Designing a nanobody against an archaeal HTH domain-containing protein

The starting design is a 119-residue nanobody that sits against a helical patch and adjoining loop of an HTH domain-containing protein from a Candidatus Bathyarchaeota archaeon. Every structure and binding outcome here is a prediction, obtained by evaluating modelled interfaces rather than by measurement.

Target: MYILRLSDLEKYILRTLSSSDKPLTCIEIARKLGIDGRKIAGKLRALKRLNYVIESDKKYSITHRGRDALLDL

Starting design: QVQLVESGGGLVQAGGSLRLSCAASGSSIEILLAGWYRQAPGKQRELVATINVIGTAKYADSVKGRFTISRDNAKNTVYLQMNSLKPEDTAVYYCRHNIIYGGAFEYYWGQGTQVTVSS

Predicted structure:
């Protein structure tokens, strides 16, 4: 078992961003997943600290590191 | 292309049960927010139930305690268990899902399955 662990919700956030042709806001991600925006905001902060996502102008996009983390599952 | 196919509808007496299935066909699909809607004759389509990516369900007030939505991600199938059916549950039931397909985000509707509850 590979040791890097993301929660299921964090994985869905990365997949959503990886599948988007544009950066997404927290609310856009929340609506796509059917999850409360506050939970999404908390997970985005965690993913940003890991450099798996970047934030610009309240929109989020996946980084190369985020894509690699998703593939290492 | 992704297709959603509902099944499990039919005629049932009041107080009875039915289990609807919504199978998503297609390779490399991932179902995100999933949902069931219904439309009775002469009425607008209404939300019945949703289930999100972490398994949290929400229900319309009219079906709480009687209906249960569930999902089996390995089979790309979403279910609606309908218990204690009433004549007012008579409608065409549609599934609608947010789906990632081929690395792109898309929304899909099924074609519907008829549920008829007789008194």
């Amino acid at each position: 078992m590979y040791i890097l662990r993301l929660s299921d919700l964090e994985k869905y956030i990365l997949r959503t961003l990886s599948s988007s042709d544009k950066p997404l806001t927290c609310i856009e991600i929340a609506r796509k997943l059917g999850i409360d925006g506050r939970k999404i905001a908390g997970k985005l902060r965690a993913l940003k600290r890991l450099n798996y996502v970047i934030e610009s102008d309240k929109k989020y996009s996946i980084t190369h590191r985020g894509r690699d983390a998703l593939l290492d599952l | 292309q992704v297709q959603l196919v509902e099944s499990g509808g039919g005629l049932v007496q009041a107080g009875g049960s039915l289990r609807l299935s919504c199978a998503a066909s297609g390779s490399s699909i991932e179902i995100l927010l999933a949902g069931w809607y219904r439309q009775a004759p002469g009425k607008q389509r209404e939300l019945v139930a949703t289930i999100n990516v972490i398994g949290t369900a929400k229900y319309a007030d009219s079906v709480k305690g009687r209906f249960t939505i569930s999902r089996d991600n390995a089979k790309n199938t979403v279910y609606l268990q309908m218990n204690s059916l009433k004549p007012e549950d008579t409608a065409v039931y549609y599934c609608r899902h947010n789906i990632i397909y081929g690395g792109a985000f898309e929304y899909y509707w099924g074609q519907g399955t008829q549920v008829t509850v007789s008194s």

Residues are numbered sequentially along each chain, not by an antibody scheme. In CDR1, the binder's E30 forms a salt bridge with target R15, its L32 rests on target Y12 and L33, and its own L33 meets target G34. In CDR2, N52, V53 and I54 gather around target I35, with N52 hydrogen bonding to the backbone of target G34. In CDR3, N98 hydrogen bonds to the backbone of target K32, F105 leans on that same lysine, and I100 lies against target R15 and S19.

Each step mutates the template, meaning the best design so far, and is compared with it.

1. Is binding lost with N98->Y? Yes, predicted binding declines. In CDR3, the small amide of N98 hydrogen bonds to the backbone of target K32. Tyrosine is much bulkier and probably cannot make the same bond from the same spot, though the variant is not placed reliably enough to show this. N98 stays.

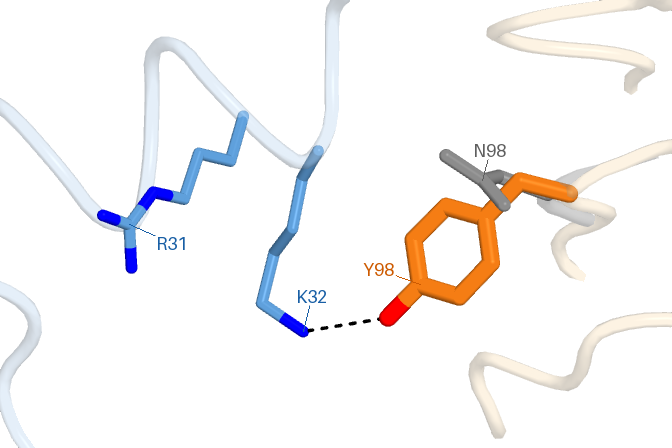
N98->Y beside target R31 and K32, with the old side chain in gray, the new one in orange and target residues in blue. Dashes in these pictures mark polar contacts in a single prediction; the text counts only contacts that most of the models share.

2. Should the I100->D variant bind worse than the template? Yes, it is expected to bind worse. I100 in CDR3 rests against target R15 and S19. An aspartate near an arginine might look attractive, but no dependable pose emerges to support such a pairing. The loss of isoleucine's nonpolar surface may matter more, and the mutation is dropped.

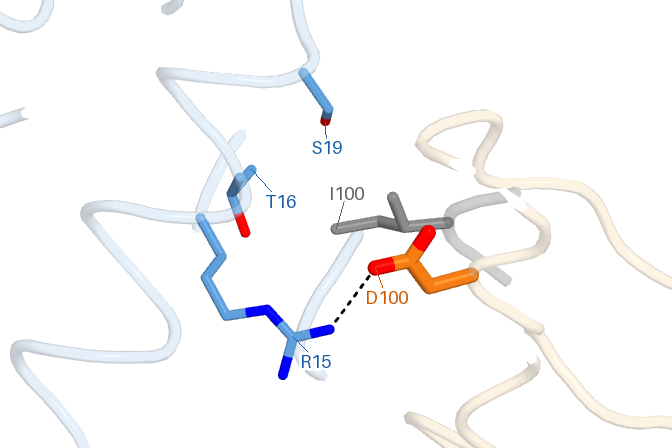
I100->D with target R15, T16 and S19.

3. Does F105->D reduce binding to the target? No, predicted binding holds. This is surprising, since the CDR3 ring lying against target K32 gives way to a short acid. Attraction to the lysine could offset the lost packing, but the variant's pose is too uncertain to tell. With nothing gained, the template keeps F105.

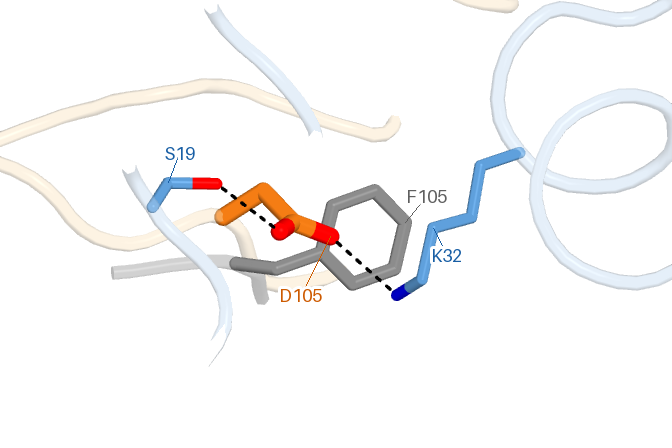
F105->D with target S19 and K32.

4. What is the binding outcome of I100->K? A predicted reduction. Lysine brings a positive charge to where isoleucine touches target R15 and S19, and the pose is again uncertain. Repulsion from R15 is possible, but aspartate also fares worse, so the simpler inference is that this position prefers a nonpolar side chain to either charge. I100 remains.

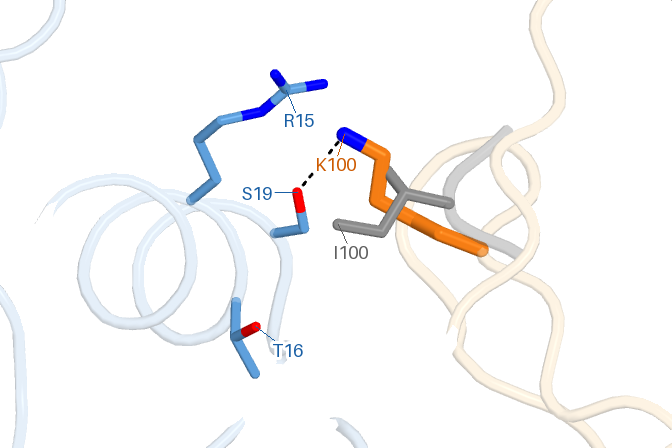
I100->K with target R15, T16 and S19.

5. Suppose E30->P were present. Would the nanobody become a poorer binder? Yes, a poorer one in the prediction. E30 lies against target Y12 and R15 and forms a salt bridge with the arginine. Proline cannot supply that charge and also constrains the CDR1 backbone. Either could contribute, and the model offers no trustworthy pose to separate them. The glutamate stays.

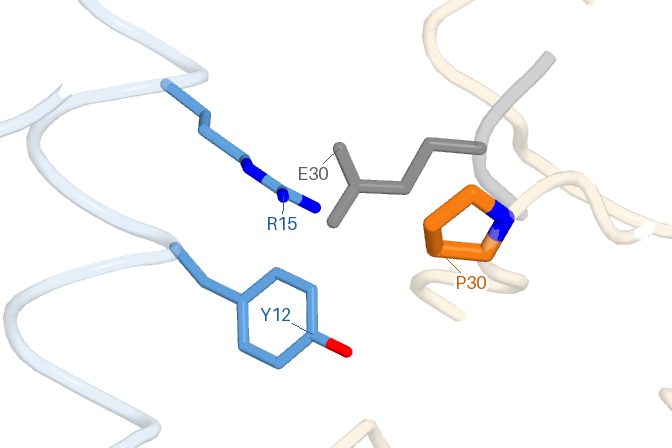
E30->P with target Y12 and R15.

6. After F105->W, does binding go down? No, it is predicted to stay level. Tryptophan keeps the contact that phenylalanine makes with target K32 and also reaches target S19. The larger ring fits, but the extra contact brings no clear benefit, so it is not adopted.

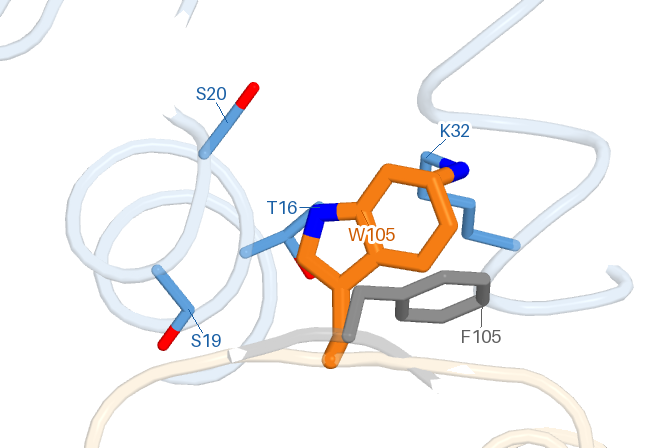
F105->W with target T16, S19, S20 and K32.

7. Is binding lost with Y107->L? No, it is preserved in the prediction. This CDR3 tyrosine only grazes target K32, so there may be little to lose by replacing it, although the leucine variant cannot be positioned with confidence. The starting design is still the template.

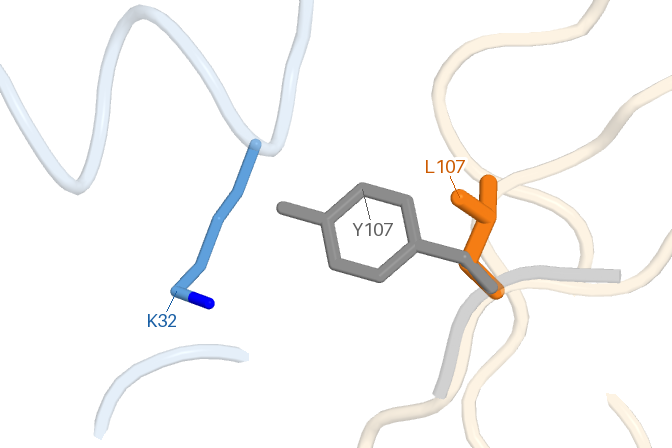
Y107->L with target K32.

8. Should the L32->M variant bind worse than the template? No, it is expected to bind better. Methionine occupies the same CDR1 site as leucine, against target Y12 and L33. Around it, the binder's L33 gains contact with target L33, while N52 stops packing on target G34 and V53 leaves target L33 and I35. The flexible, unbranched methionine may let the nanobody settle more comfortably on this hydrophobic patch. This variant becomes the template.

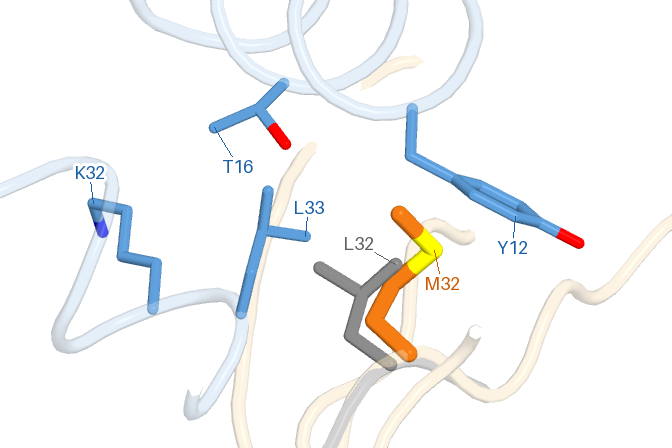
L32->M with target Y12, T16, K32 and L33.

9. Does the binder mutation L33->P reduce binding? Yes, it is predicted to reduce it greatly. The leucine now covers target L33 and G34, where a helix gives way to a loop. Proline has less reach and no backbone NH, so it could both remove packing and distort CDR1. No reliable pose is available to check this, and the leucine is retained.

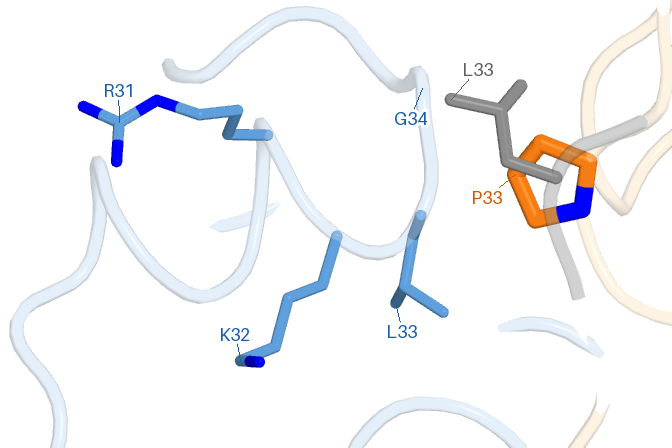
Binder L33->P with target R31, K32, L33 and G34.

10. What is the binding outcome of E30->I? A computed reduction. Isoleucine offers nonpolar bulk in place of the salt bridge to target R15, and the variant's placement is uncertain. Since proline also does worse here, the missing negative charge is the likely common cause. E30 is kept.

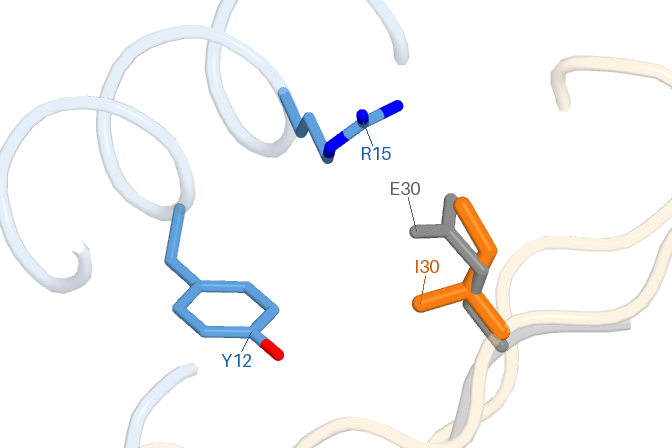
E30->I with target Y12 and R15.

11. Suppose I54->L were present. Would the nanobody become a poorer binder? No, it is predicted to become a far better one. In the current template, I54 in CDR2 has no stable contact with the target, whereas leucine nestles against target Y12 and I35. The two side chains are isomers, but leucine branches one carbon farther from the backbone, which probably helps it reach both residues. The template now carries M32 and L54.

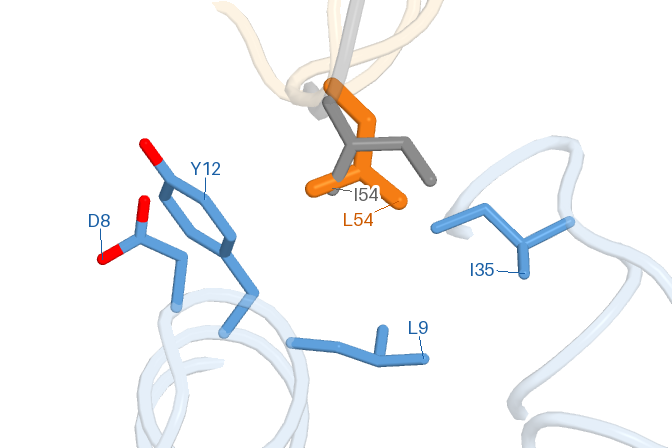
I54->L with target D8, L9, Y12 and I35.

12. After L33->P in this new template, does binding go down? Yes, predicted binding falls steeply. The binder's leucine still lies across target L33 and G34, and the proline variant again lacks a convincing pose. The added CDR2 contacts evidently cannot make up for the disruption in CDR1, so L33 stays.

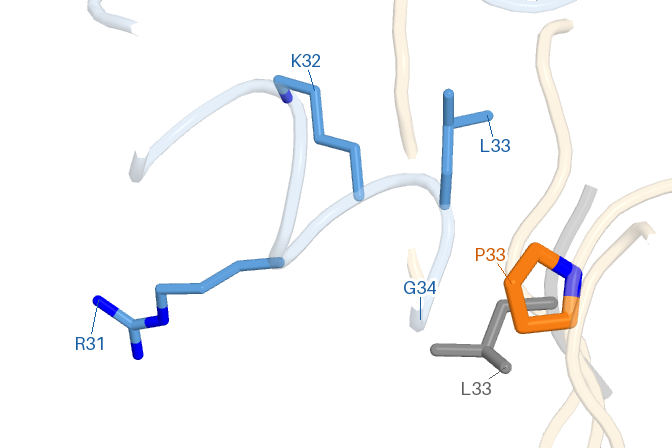
Binder L33->P with target R31, K32, L33 and G34.

13. Is binding lost with E30->I on this template? Yes, predicted binding declines sharply. This time there is a pose to inspect: isoleucine only brushes target R15, the salt bridge is gone, and the binder's M32 loses contact with target L33. This suggests that the charge pair also helps seat the neighbouring part of CDR1. The mutation is rejected.

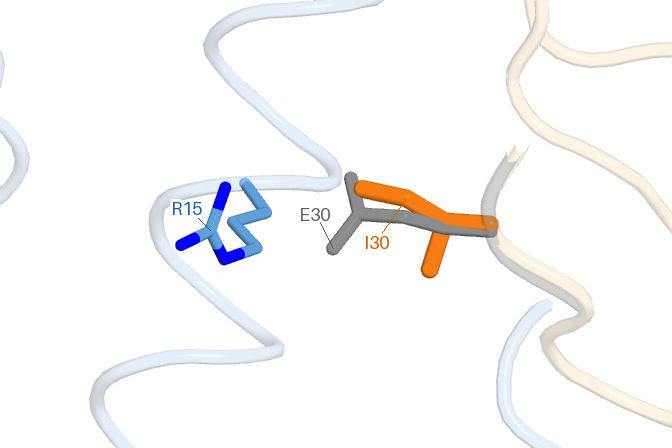
E30->I with target R15.

14. Should the G103->T/F105->P variant bind worse than the template? Yes, it is expected to bind far worse. In CDR3, G103 skims target S18 and S19, and threonine likewise only skims S19 and S20. F105 by now lies against target T16, S19 and K32 and shares a backbone-to-backbone hydrogen bond with S19. Proline loses that bond and the T16 contact, and its backbone bonds to target K32 instead. Elsewhere, the binder's L33 trades packing on target L33 for a backbone bond with target K32, while N52 and V53 regain contact with target G34 and L33, respectively. Replacing a flexible glycine and adding a rigid proline may reshape the loop, but neither can be blamed alone. Both are discarded.

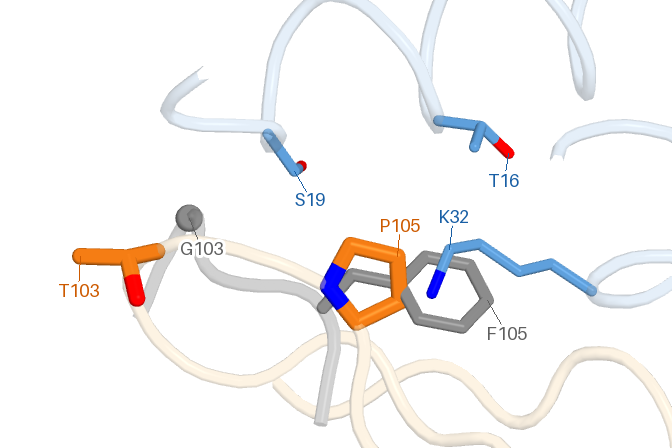
G103->T/F105->P with target T16, S19 and K32.

15. Does T56->G reduce binding to the target? Yes, it is predicted to reduce it. Neither residue at this CDR2 position holds a contact with the target. Elsewhere, E30 packs more closely on target R15 and M32 slips off target L33. These shifts do not clearly explain the result, though glycine may loosen the loop that presents L54. T56 remains.

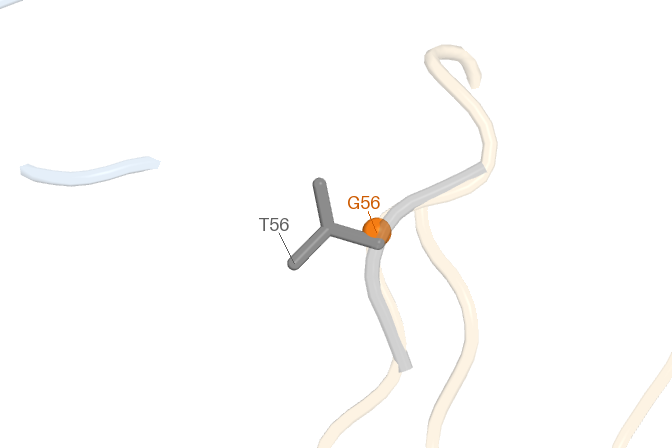
T56->G, with no target residue near enough to be drawn.

16. What is the binding outcome of V53->I/Y107->V? A predicted improvement. In CDR2, isoleucine keeps valine's contact with target Y12 and brings one more carbon to it. In CDR3, Y107 hydrogen bonds to target K32 in the current template, while valine makes no lasting contact. A snugger fit against Y12 is plausible, but the contacts do not show why the pair helps, and neither mutation is tested alone. Both enter the template.

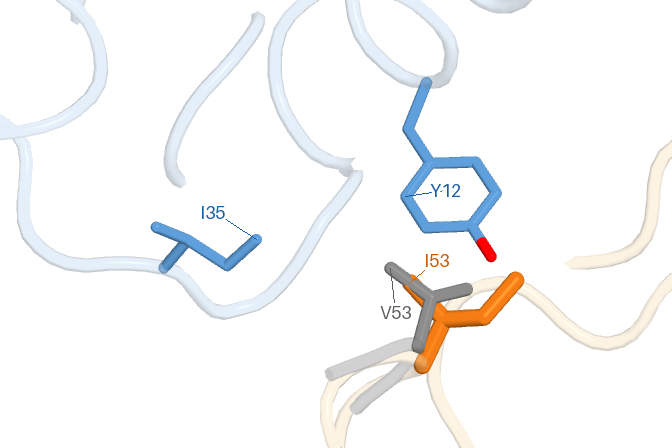
V53->I with target Y12 and I35.

17. Suppose E30->I/L33->P were present. Would the nanobody become a poorer binder? Yes, a far poorer one in the prediction. The pair removes both the glutamate that pairs with target R15 and the leucine that covers target L33 and G34, and the model finds no credible pose. Each mutation is unfavorable alone on earlier templates, so both probably contribute. The template is unchanged.

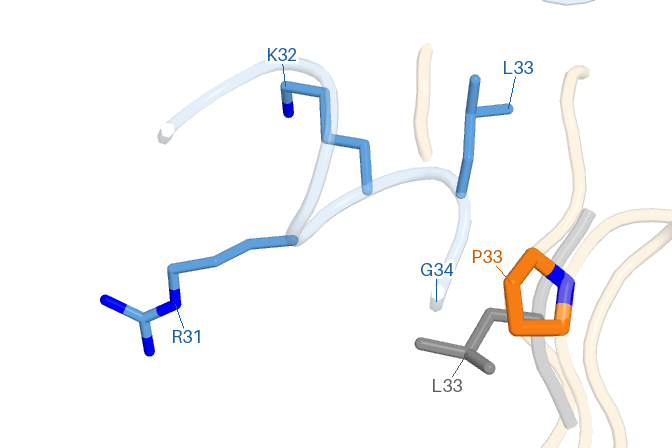
Binder L33->P with target R31, K32, L33 and G34.

The best design overall comes from step 16 and carries L32->M/V53->I/I54->L/Y107->V. It is predicted to bind far better than the starting design, and its interface is modelled with confidence.

Final design: QVQLVESGGGLVQAGGSLRLSCAASGSSIEIMLAGWYRQAPGKQRELVATINILGTAKYADSVKGRFTISRDNAKNTVYLQMNSLKPEDTAVYYCRHNIIYGGAFEVYWGQGTQVTVSS

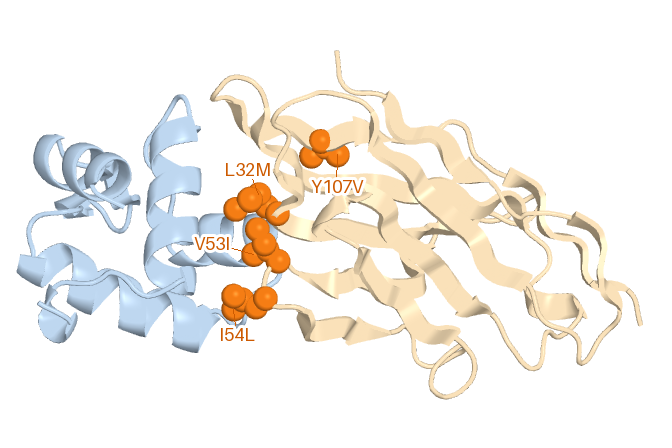
The whole final complex, with the target in pale blue, the binder in pale orange and side chains that differ from the start as orange spheres.

For this target, the predictions favor well-shaped hydrophobic side chains over the patch formed by its Y12, L33 and I35. On the binder, that means methionine at 32 and leucine at 54, with leucine at 33 extending the cover to target G34. Isoleucine at 53 also lies on target Y12, though its benefit is seen only together with valine at 107.

Around that patch, the predictions favor glutamate at binder position 30 to pair with target R15, and nonpolar isoleucine at 100 against target R15 and S19. Binder N52 and N98 hydrogen bond to the backbone of target G34 and K32, respectively, although only N98 is tested. Position 105 is more permissive: phenylalanine spans target T16, S19 and K32 in the final design, but tryptophan and, less certainly, aspartate do about as well on the starting template. Position 107 does not appear to need its ring.

The changes the predictions disfavor are losing the acid at binder position 30, proline at 33, a charge of either sign at 100, tyrosine at 98, glycine at 56, and threonine at 103 combined with proline at 105.